Q: What surface of the target does the nanobody cover?

A: A largely hydrophobic patch, formed by helices and their adjoining loops, on a DUF1896 domain-containing protein from Bacteroidales. All structures and outcomes here are computed predictions, and none is measured.

Q: These are the sequences, each numbered sequentially with no antibody scheme.

Target: MLEQFLNEHHPDRVNDTSFIVSRAEEALNVYADAIRNGSSHLDAENLASEILYNGLNFSTYDMIMEVLWNEFSDTIPQGLAERLAAILLGNTAVRKAFAQYRTDDGFDSTPEYDLLYTELTGTIRLVIEWNELPVLKARH

Starting nanobody: DVQLQESGGGLVQAGGSLRLSCAASGSVDDIVVMGWWRQAPGKEREFVARIIAAEYTELADSVKGRFTISIDSAENTLALQMNRLKPEDTAVYYCFAQNSDVYWGQGTQVTVSS

Predicted complex (target, then binder):
């Protein structure tokens, strides 16, 4: 079910009802057309599935969770990671880091993934870990 | 930009209580951490408490069991409940907020008399 998938991997989109309905209708149309053109039910299901999940197989939320788990396990309790990742999805600096790349399907298999991983680690550290009063004068 | 406005400081006798408040306004949607630092005369600023993701709290050892930090996310208002105050708690208390930048309030004086 697309809604369950969004809840687990794209929680920022789970309440976008128009997106969910539109994608489900498109997938149903692809299935029906494949059956009408003589495809097996299995092939029709595969085509519909490709439409249903297009552009959703890479998850920015999952990448943030991986960074928190791997790099911040001694700062952030496991029970906080999901809430913190959801907040970080909307954080301006984190969004700017993701916006530098085309984070479509397959991004996690590219060299750019490692570059972004390193940048996210630094970005998130600046956002949540701070031990001393900044020496620099106030900006603005 | 984020603006922070502190209130609730004052003079209190040892053993008493105070509640500090910090109202955040401006670009508050992506703030991840809020908290309090304090500075006693002639000393360096020291960490008091912080709350991460409006949920996870950390307090300095010197205030654990006496101070409680909380946030009203609907009003973007941070609170520090200070109980069983001691003269060594006397300081200027600074609210801070953090996203990729750090924002500070102007400070509010807390004075605990013996």
């Amino acid at each position: 079910m697309l809604e369950q998938f969004l809840n687990e991997h794209h929680p920022d989109r789970v309440n976008d009802t128009s997106f969910i309905v539109s994608r489900a209708e498109e997938a149903l149309n692809v299935y029906a057309d494949a059956i009408r053109n003589g495809s097996s039910h299995l092939d029709a299901e595969n085509l519909a599935s490709e439409i249903l999940y297009n552009g959703l197989n890479f998850s920015t939320y999952d990448m943030i969770m991986e960074v928190l788990w791997n790099e911040f396990s001694d700062t952030i309790p496991q029970g906080l990671a999901e809430r913190l990742a959801a907040i970080l999805l909307g954080n301006t600096a984190v969004r700017k880091a993701f916006a530098q790349y085309r984070t479509d399907d397959g991004f996690d298999s590219t060299p750019e993934y490692d570059l972004l991983y390193t940048e996210l680690t630094g970005t998130i550290r600046l956002v949540i870990e701070w031990n001393e009063l900044p020496v620099l004068k106030a900006r603005h | 930009d984020v603006q922070l406005q502190e209130s609730g400081g004052g003079l209190v006798q040892a053993g008493g209580s105070l509640r500090l408040s910090c109202a955040a306004s401006g670009s508050v949607d992506d703030i991840v951490v809020m908290g309090w630092w304090r500075q006693a005369p002639g000393k360096e600023r020291e960490f008091v408490a912080r709350i991460i993701a409006a949920e996870y709290t950390e307090l300095a050892d010197s205030v654990k069991g006496r101070f409680t930090i909380s946030i009203d996310s609907a009003e973007n208002t941070l609170a520090l409940q200070m109980n069983r105050l001691k003269p060594e708690d006397t300081a200027v208390y600074y609210c801070f907020a953090q996203n990729s930048d750090v924002y500070w309030g102007q400070g509010t004086q807390v004075t605990v008399s013996s």

How do they meet?

A: The binder's CDR1 lies by target Asn91 and Val127, and its CDR2 covers Pro77, Leu80 and Arg83. CDR3 and two framework tryptophans gather around target Trp130. Each trial edits the best design so far, called the parent sequence.

Q: What does F96Y, in CDR3, do?

A: Predicted affinity rises, and the edit enters the parent sequence. Tyrosine lies against target Trp130, as phenylalanine does. Elsewhere, binder Ser100 gains a hydrogen bond to the target's Ala93 backbone, while binder Asp30 loses one to Asn91 and binder Val33 leaves Ile128. The added hydroxyl has no evident partner, so the contacts leave the gain unexplained.

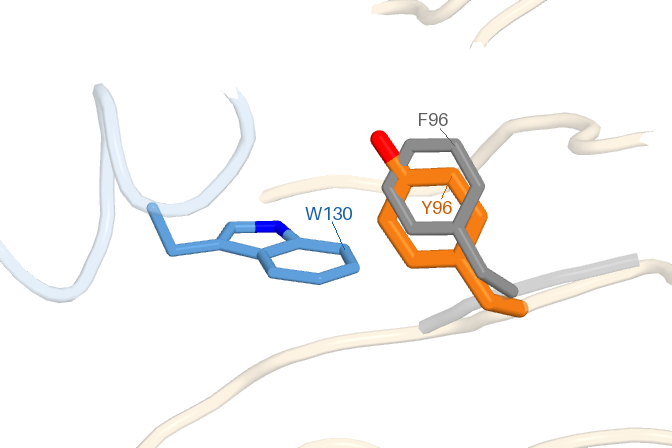
F96Y beside target Trp130, with the old side chain gray, the new one orange and target residues blue. Only one of the repeated predictions is pictured each time, with dashes for its possible hydrogen bonds; the description keeps to bonds found in a majority of the models.

Q: And Y56E, in CDR2?

A: It is expected to hurt, so Tyr56 stays. The binder's tyrosine rests on target Pro77 and Leu80, whereas the glutamate variant cannot be placed reliably. A charged carboxylate is probably a poor substitute for a ring on these nonpolar residues.

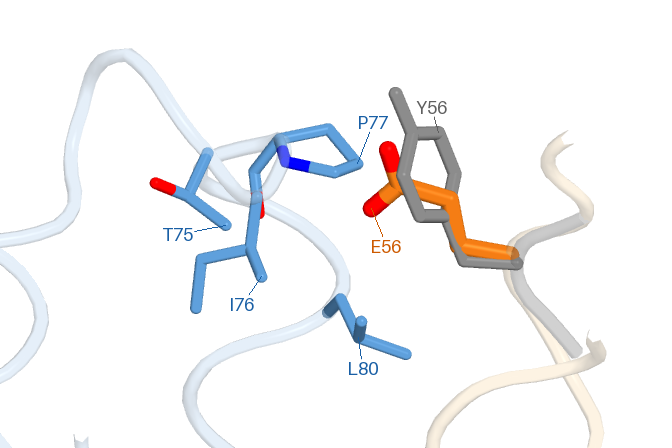
Y56E laid onto the earlier design's pose, near target Thr75, Ile76, Pro77 and Leu80.

Q: How does D30G fare in CDR1?

A: Predicted affinity falls, and the edit is dropped. In the parent sequence, Asp30 only brushes target Ile87, Gly90, Asn91 and Thr92. With glycine, the binding arrangement is uncertain. Such light contacts explain little, though glycine may loosen the loop.

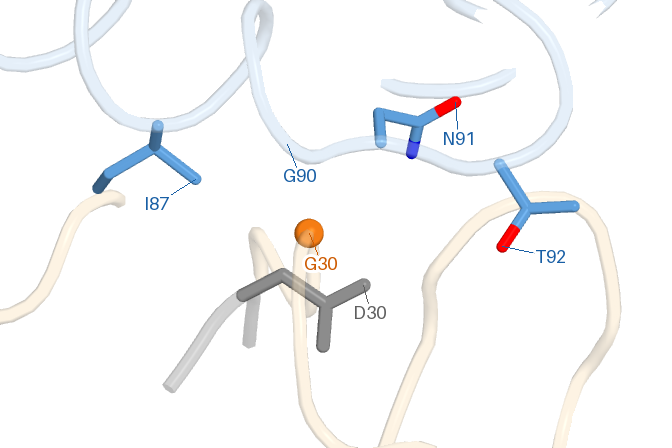
D30G with target Ile87, Gly90, Asn91 and Thr92.

Q: What about Y56F?

A: This is expected to hurt, and tyrosine remains. Phenylalanine keeps the ring that covers target Pro77 and Leu80, yet the variant has no dependable pose. Since only the hydroxyl is removed, aromatic character alone seems insufficient, although no hydrogen bond from that hydroxyl is apparent.

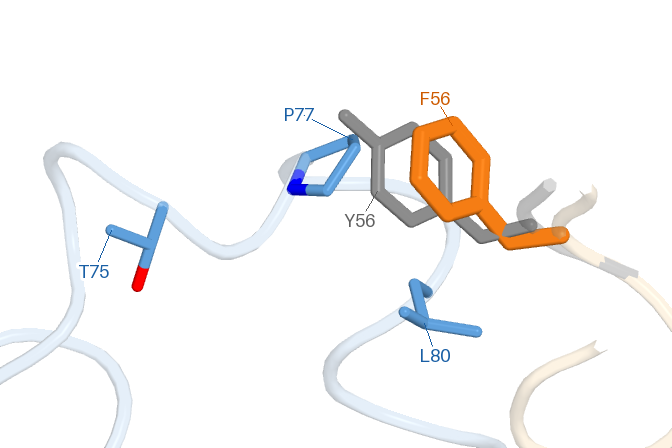
Y56F with target Thr75, Pro77 and Leu80.

Q: What happens with D30E?

A: Predicted affinity falls, leaving the parent sequence unchanged. Aspartate grazes the target around Asn91, and the glutamate version's position is unclear. The charge is the same and the side chain is one carbon longer. Together with the glycine result, this suggests that aspartate's particular size and shape suit the loop.

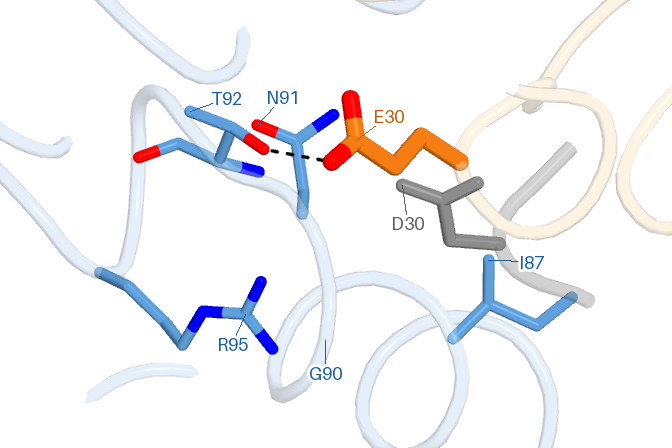
D30E with target Ile87, Gly90, Asn91, Thr92 and Arg95.

Q: What does Q98L do in CDR3?

A: It is expected to hurt badly and is discarded. The binder's Gln98 hydrogen-bonds to the target's Leu126 backbone and to Trp130, while packing against Val127 and Trp130. The leucine variant yields no trustworthy pose. Leucine's side chain cannot form hydrogen bonds, so this spot probably needs a polar group despite its hydrophobic surroundings.

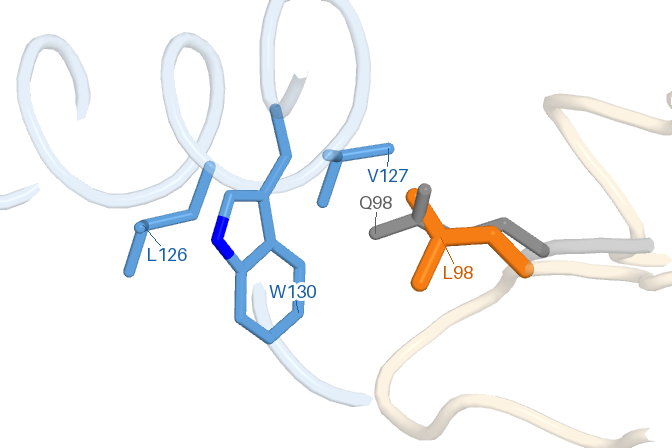
Q98L with target Leu126, Val127 and Trp130.

Q: And S100N, in the same loop?

A: Predicted affinity is about level, so Ser100 stays. Serine hydrogen-bonds to target Asn91 and the backbones of Thr92 and Ala93, and asparagine keeps only the Asn91 bond. The pose also shifts. Binder Trp37 trades target Trp130 and Asn131 for Glu132 and Leu133, binder Val33 reaches Trp130, and binder Arg50 loses its bond to the Ile128 backbone. Gains and losses may cancel.

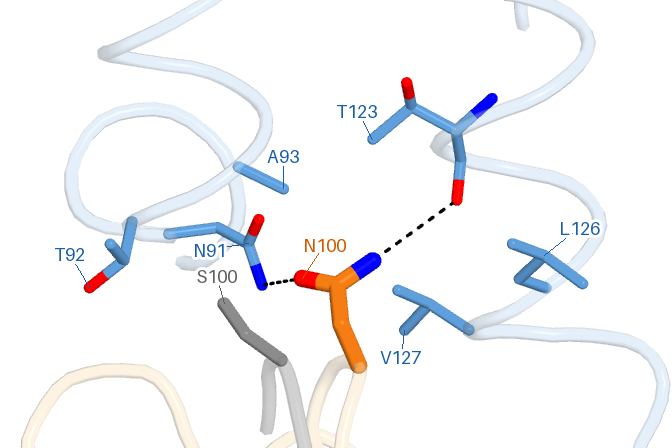
S100N with target Asn91, Thr92, Ala93, Thr123, Leu126 and Val127.

Q: How does Q98N turn out?

A: Predicted affinity rises sharply, and Asn98 joins Tyr96 in the parent sequence. Asparagine gives up glutamine's contacts with target Trp130, still packs on Val127, and hydrogen-bonds to the backbones of both Leu126 and Val127. Binder Asp30 also regains its backbone bond to target Asn91, while binder Ser100 loses its bond to Ala93.

The shorter amide probably fits the exposed backbone near the end of this target helix better. That reading also fits the result for leucine, which has no amide to offer.

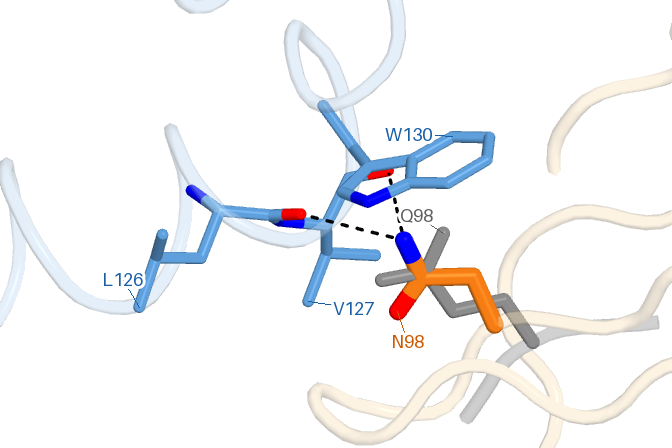
Q98N with target Leu126, Val127 and Trp130.

Q: What comes of E58K, in CDR2?

A: A large fall in predicted affinity, so Glu58 is retained. Glutamate only skims target Thr75, whereas lysine forms a salt bridge with target Glu132. However, binder Arg50 loses its hydrogen bond to the Ile128 backbone, and binder Ala53 comes away from Arg83 and Leu84. The charge reversal may unseat CDR2, costing more than an exposed salt bridge returns.

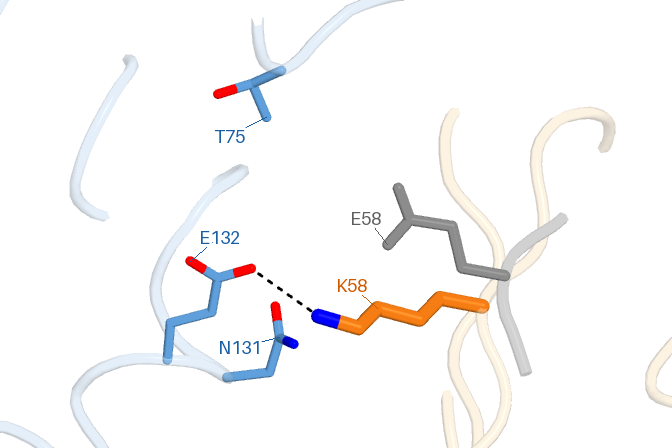
E58K with target Thr75, Asn131 and Glu132.

Q: What about V32A, in CDR1?

A: Predicted affinity hardly moves, and the edit is not kept. Valine packs against target Val127, while the smaller alanine only grazes Leu84, Ile87, Leu88 and Val127. Binder Asp30 loses contacts with Asn91 and Thr92. In apparent compensation, binder Asp29 forms a salt bridge with Arg83, and binder Ile52 and Ala53 reach Leu84 and Leu80, respectively.

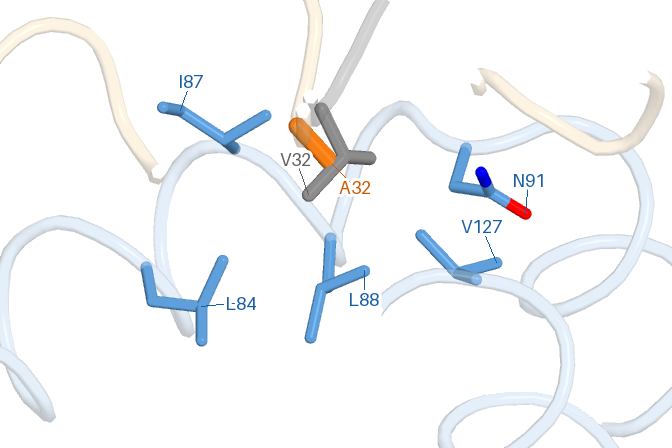
V32A with target Leu84, Ile87, Leu88, Asn91 and Val127.

Q: And N99S, in CDR3?

A: It is expected to make little difference, so Asn99 stays. Asparagine has a backbone hydrogen bond with target Asn91, whereas serine sits loosely by Asn91 and Val127. Neighboring binder Ser100 exchanges its own Asn91 bond for packing on Ala93. Those bonds appear to be dispensable in this setting.

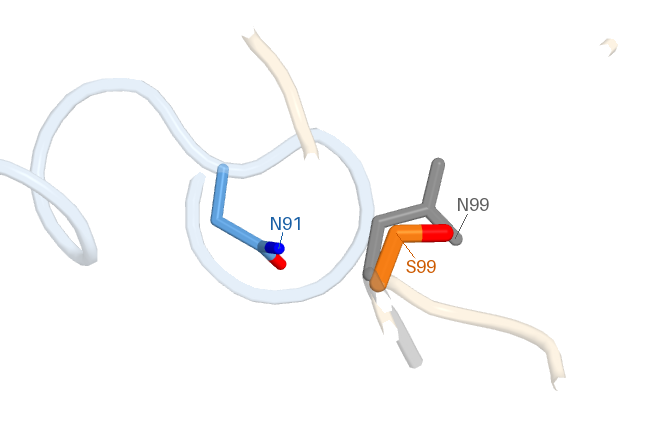
N99S beside target Asn91.

Q: What does Y96M do?

A: Predicted affinity holds roughly steady, and Tyr96 remains. Tyrosine lies against target Trp130, but the flexible methionine makes no consistent target contact. This suggests that, with Asn98 present, direct packing from binder position 96 contributes little.

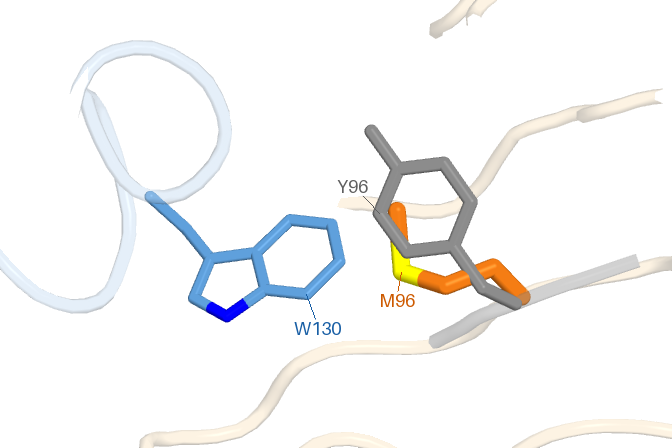
Y96M beside target Trp130.

Q: How does V32P fare?

A: It is expected to help, and Pro32 enters the parent sequence. Where valine packs only on target Val127, proline engages Ile87 and Leu88 as well. Binder Ile52 gains contacts with Ile76 and Leu84, and binder Ala53 with Leu80, while binder Asp30 loses contacts with Asn91 and Thr92.

Several of these shifts also occur with alanine, which brings no gain. The likelier advantage is therefore proline's ring, which fills the hydrophobic patch more fully and may stiffen CDR1.

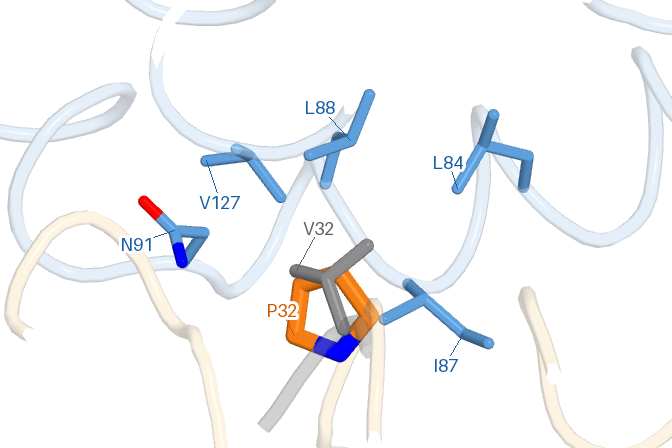
V32P with target Leu84, Ile87, Leu88, Asn91 and Val127.

Q: What about Y96H?

A: Predicted affinity is essentially unchanged, so tyrosine is kept. Histidine's smaller, more polar ring makes only glancing contact with target Trp130, where tyrosine packs against it. As with methionine, loosening this contact seems to cost little, which leaves tyrosine's earlier advantage over phenylalanine unexplained.

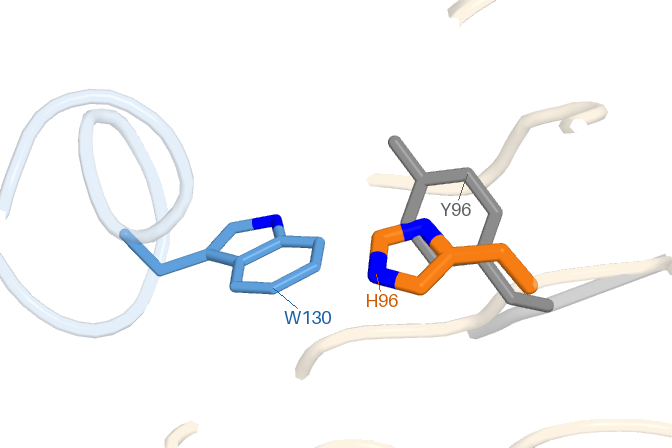
Y96H beside target Trp130.

Q: And Y56R?

A: Predicted affinity falls steeply, and the edit is rejected. Arginine still lies against target Pro77 and Leu80, as tyrosine does. Binder Ile52 loses target Leu84, and binder Asn99 swaps its backbone bond with Asn91 for a side-chain one. These changes hardly explain so large a drop. Given the glutamate and phenylalanine results, the site may favor tyrosine's combination of a neutral ring and a polar tip.

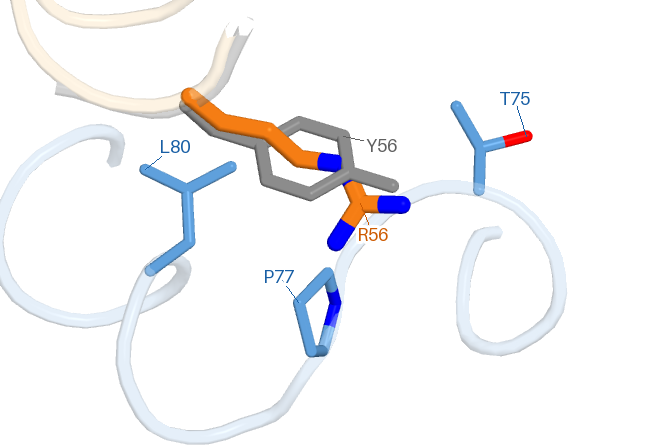
Y56R with target Thr75, Pro77 and Leu80.

Q: Which design is best overall?

A: The one carrying V32P/F96Y/Q98N. Its predicted affinity is far above that of the starting nanobody, although the modelled interface is only moderately certain.

Final sequence: DVQLQESGGGLVQAGGSLRLSCAASGSVDDIPVMGWWRQAPGKEREFVARIIAAEYTELADSVKGRFTISIDSAENTLALQMNRLKPEDTAVYYCYANNSDVYWGQGTQVTVSS

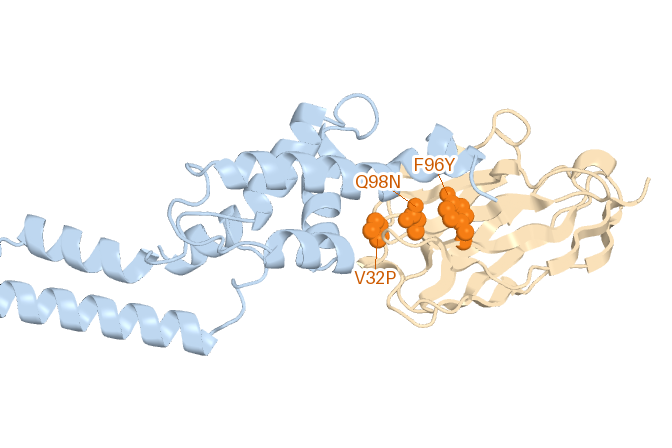
The whole final complex, with the target pale blue, the binder pale orange and the side chains that differ from the start as orange spheres.

Q: What does this target want from a binder?

A: The predictions favor nonpolar coverage of its helices, with well-placed hydrogen bonds to exposed backbone. The clearest preference is a short amide at binder position 98, reaching the backbone of target Leu126 and Val127. They also favor proline at binder position 32, against Ile87, Leu88 and Val127, and tyrosine at 56, over Pro77 and Leu80.

Binder Trp37, Tyr96, Val102 and Trp104 surround target Trp130, with methionine and histidine tolerated at 96. Binder Ile52 and Ala53 cover Leu80 and Leu84, Glu55 pairs with target Arg83, and Arg50 bonds to the Ile128 backbone. Of the residues in these two groups, only position 96 is varied, so the case for the others rests on modelled contacts alone. Binder positions 99 and 100 each accept serine or asparagine.

The predictions argue against leucine at binder position 98, glutamate, arginine or phenylalanine at 56, and lysine at 58, even with its added salt bridge. They also disfavor glycine or glutamate in place of binder Asp30, a sign that a residue with little target contact can still matter.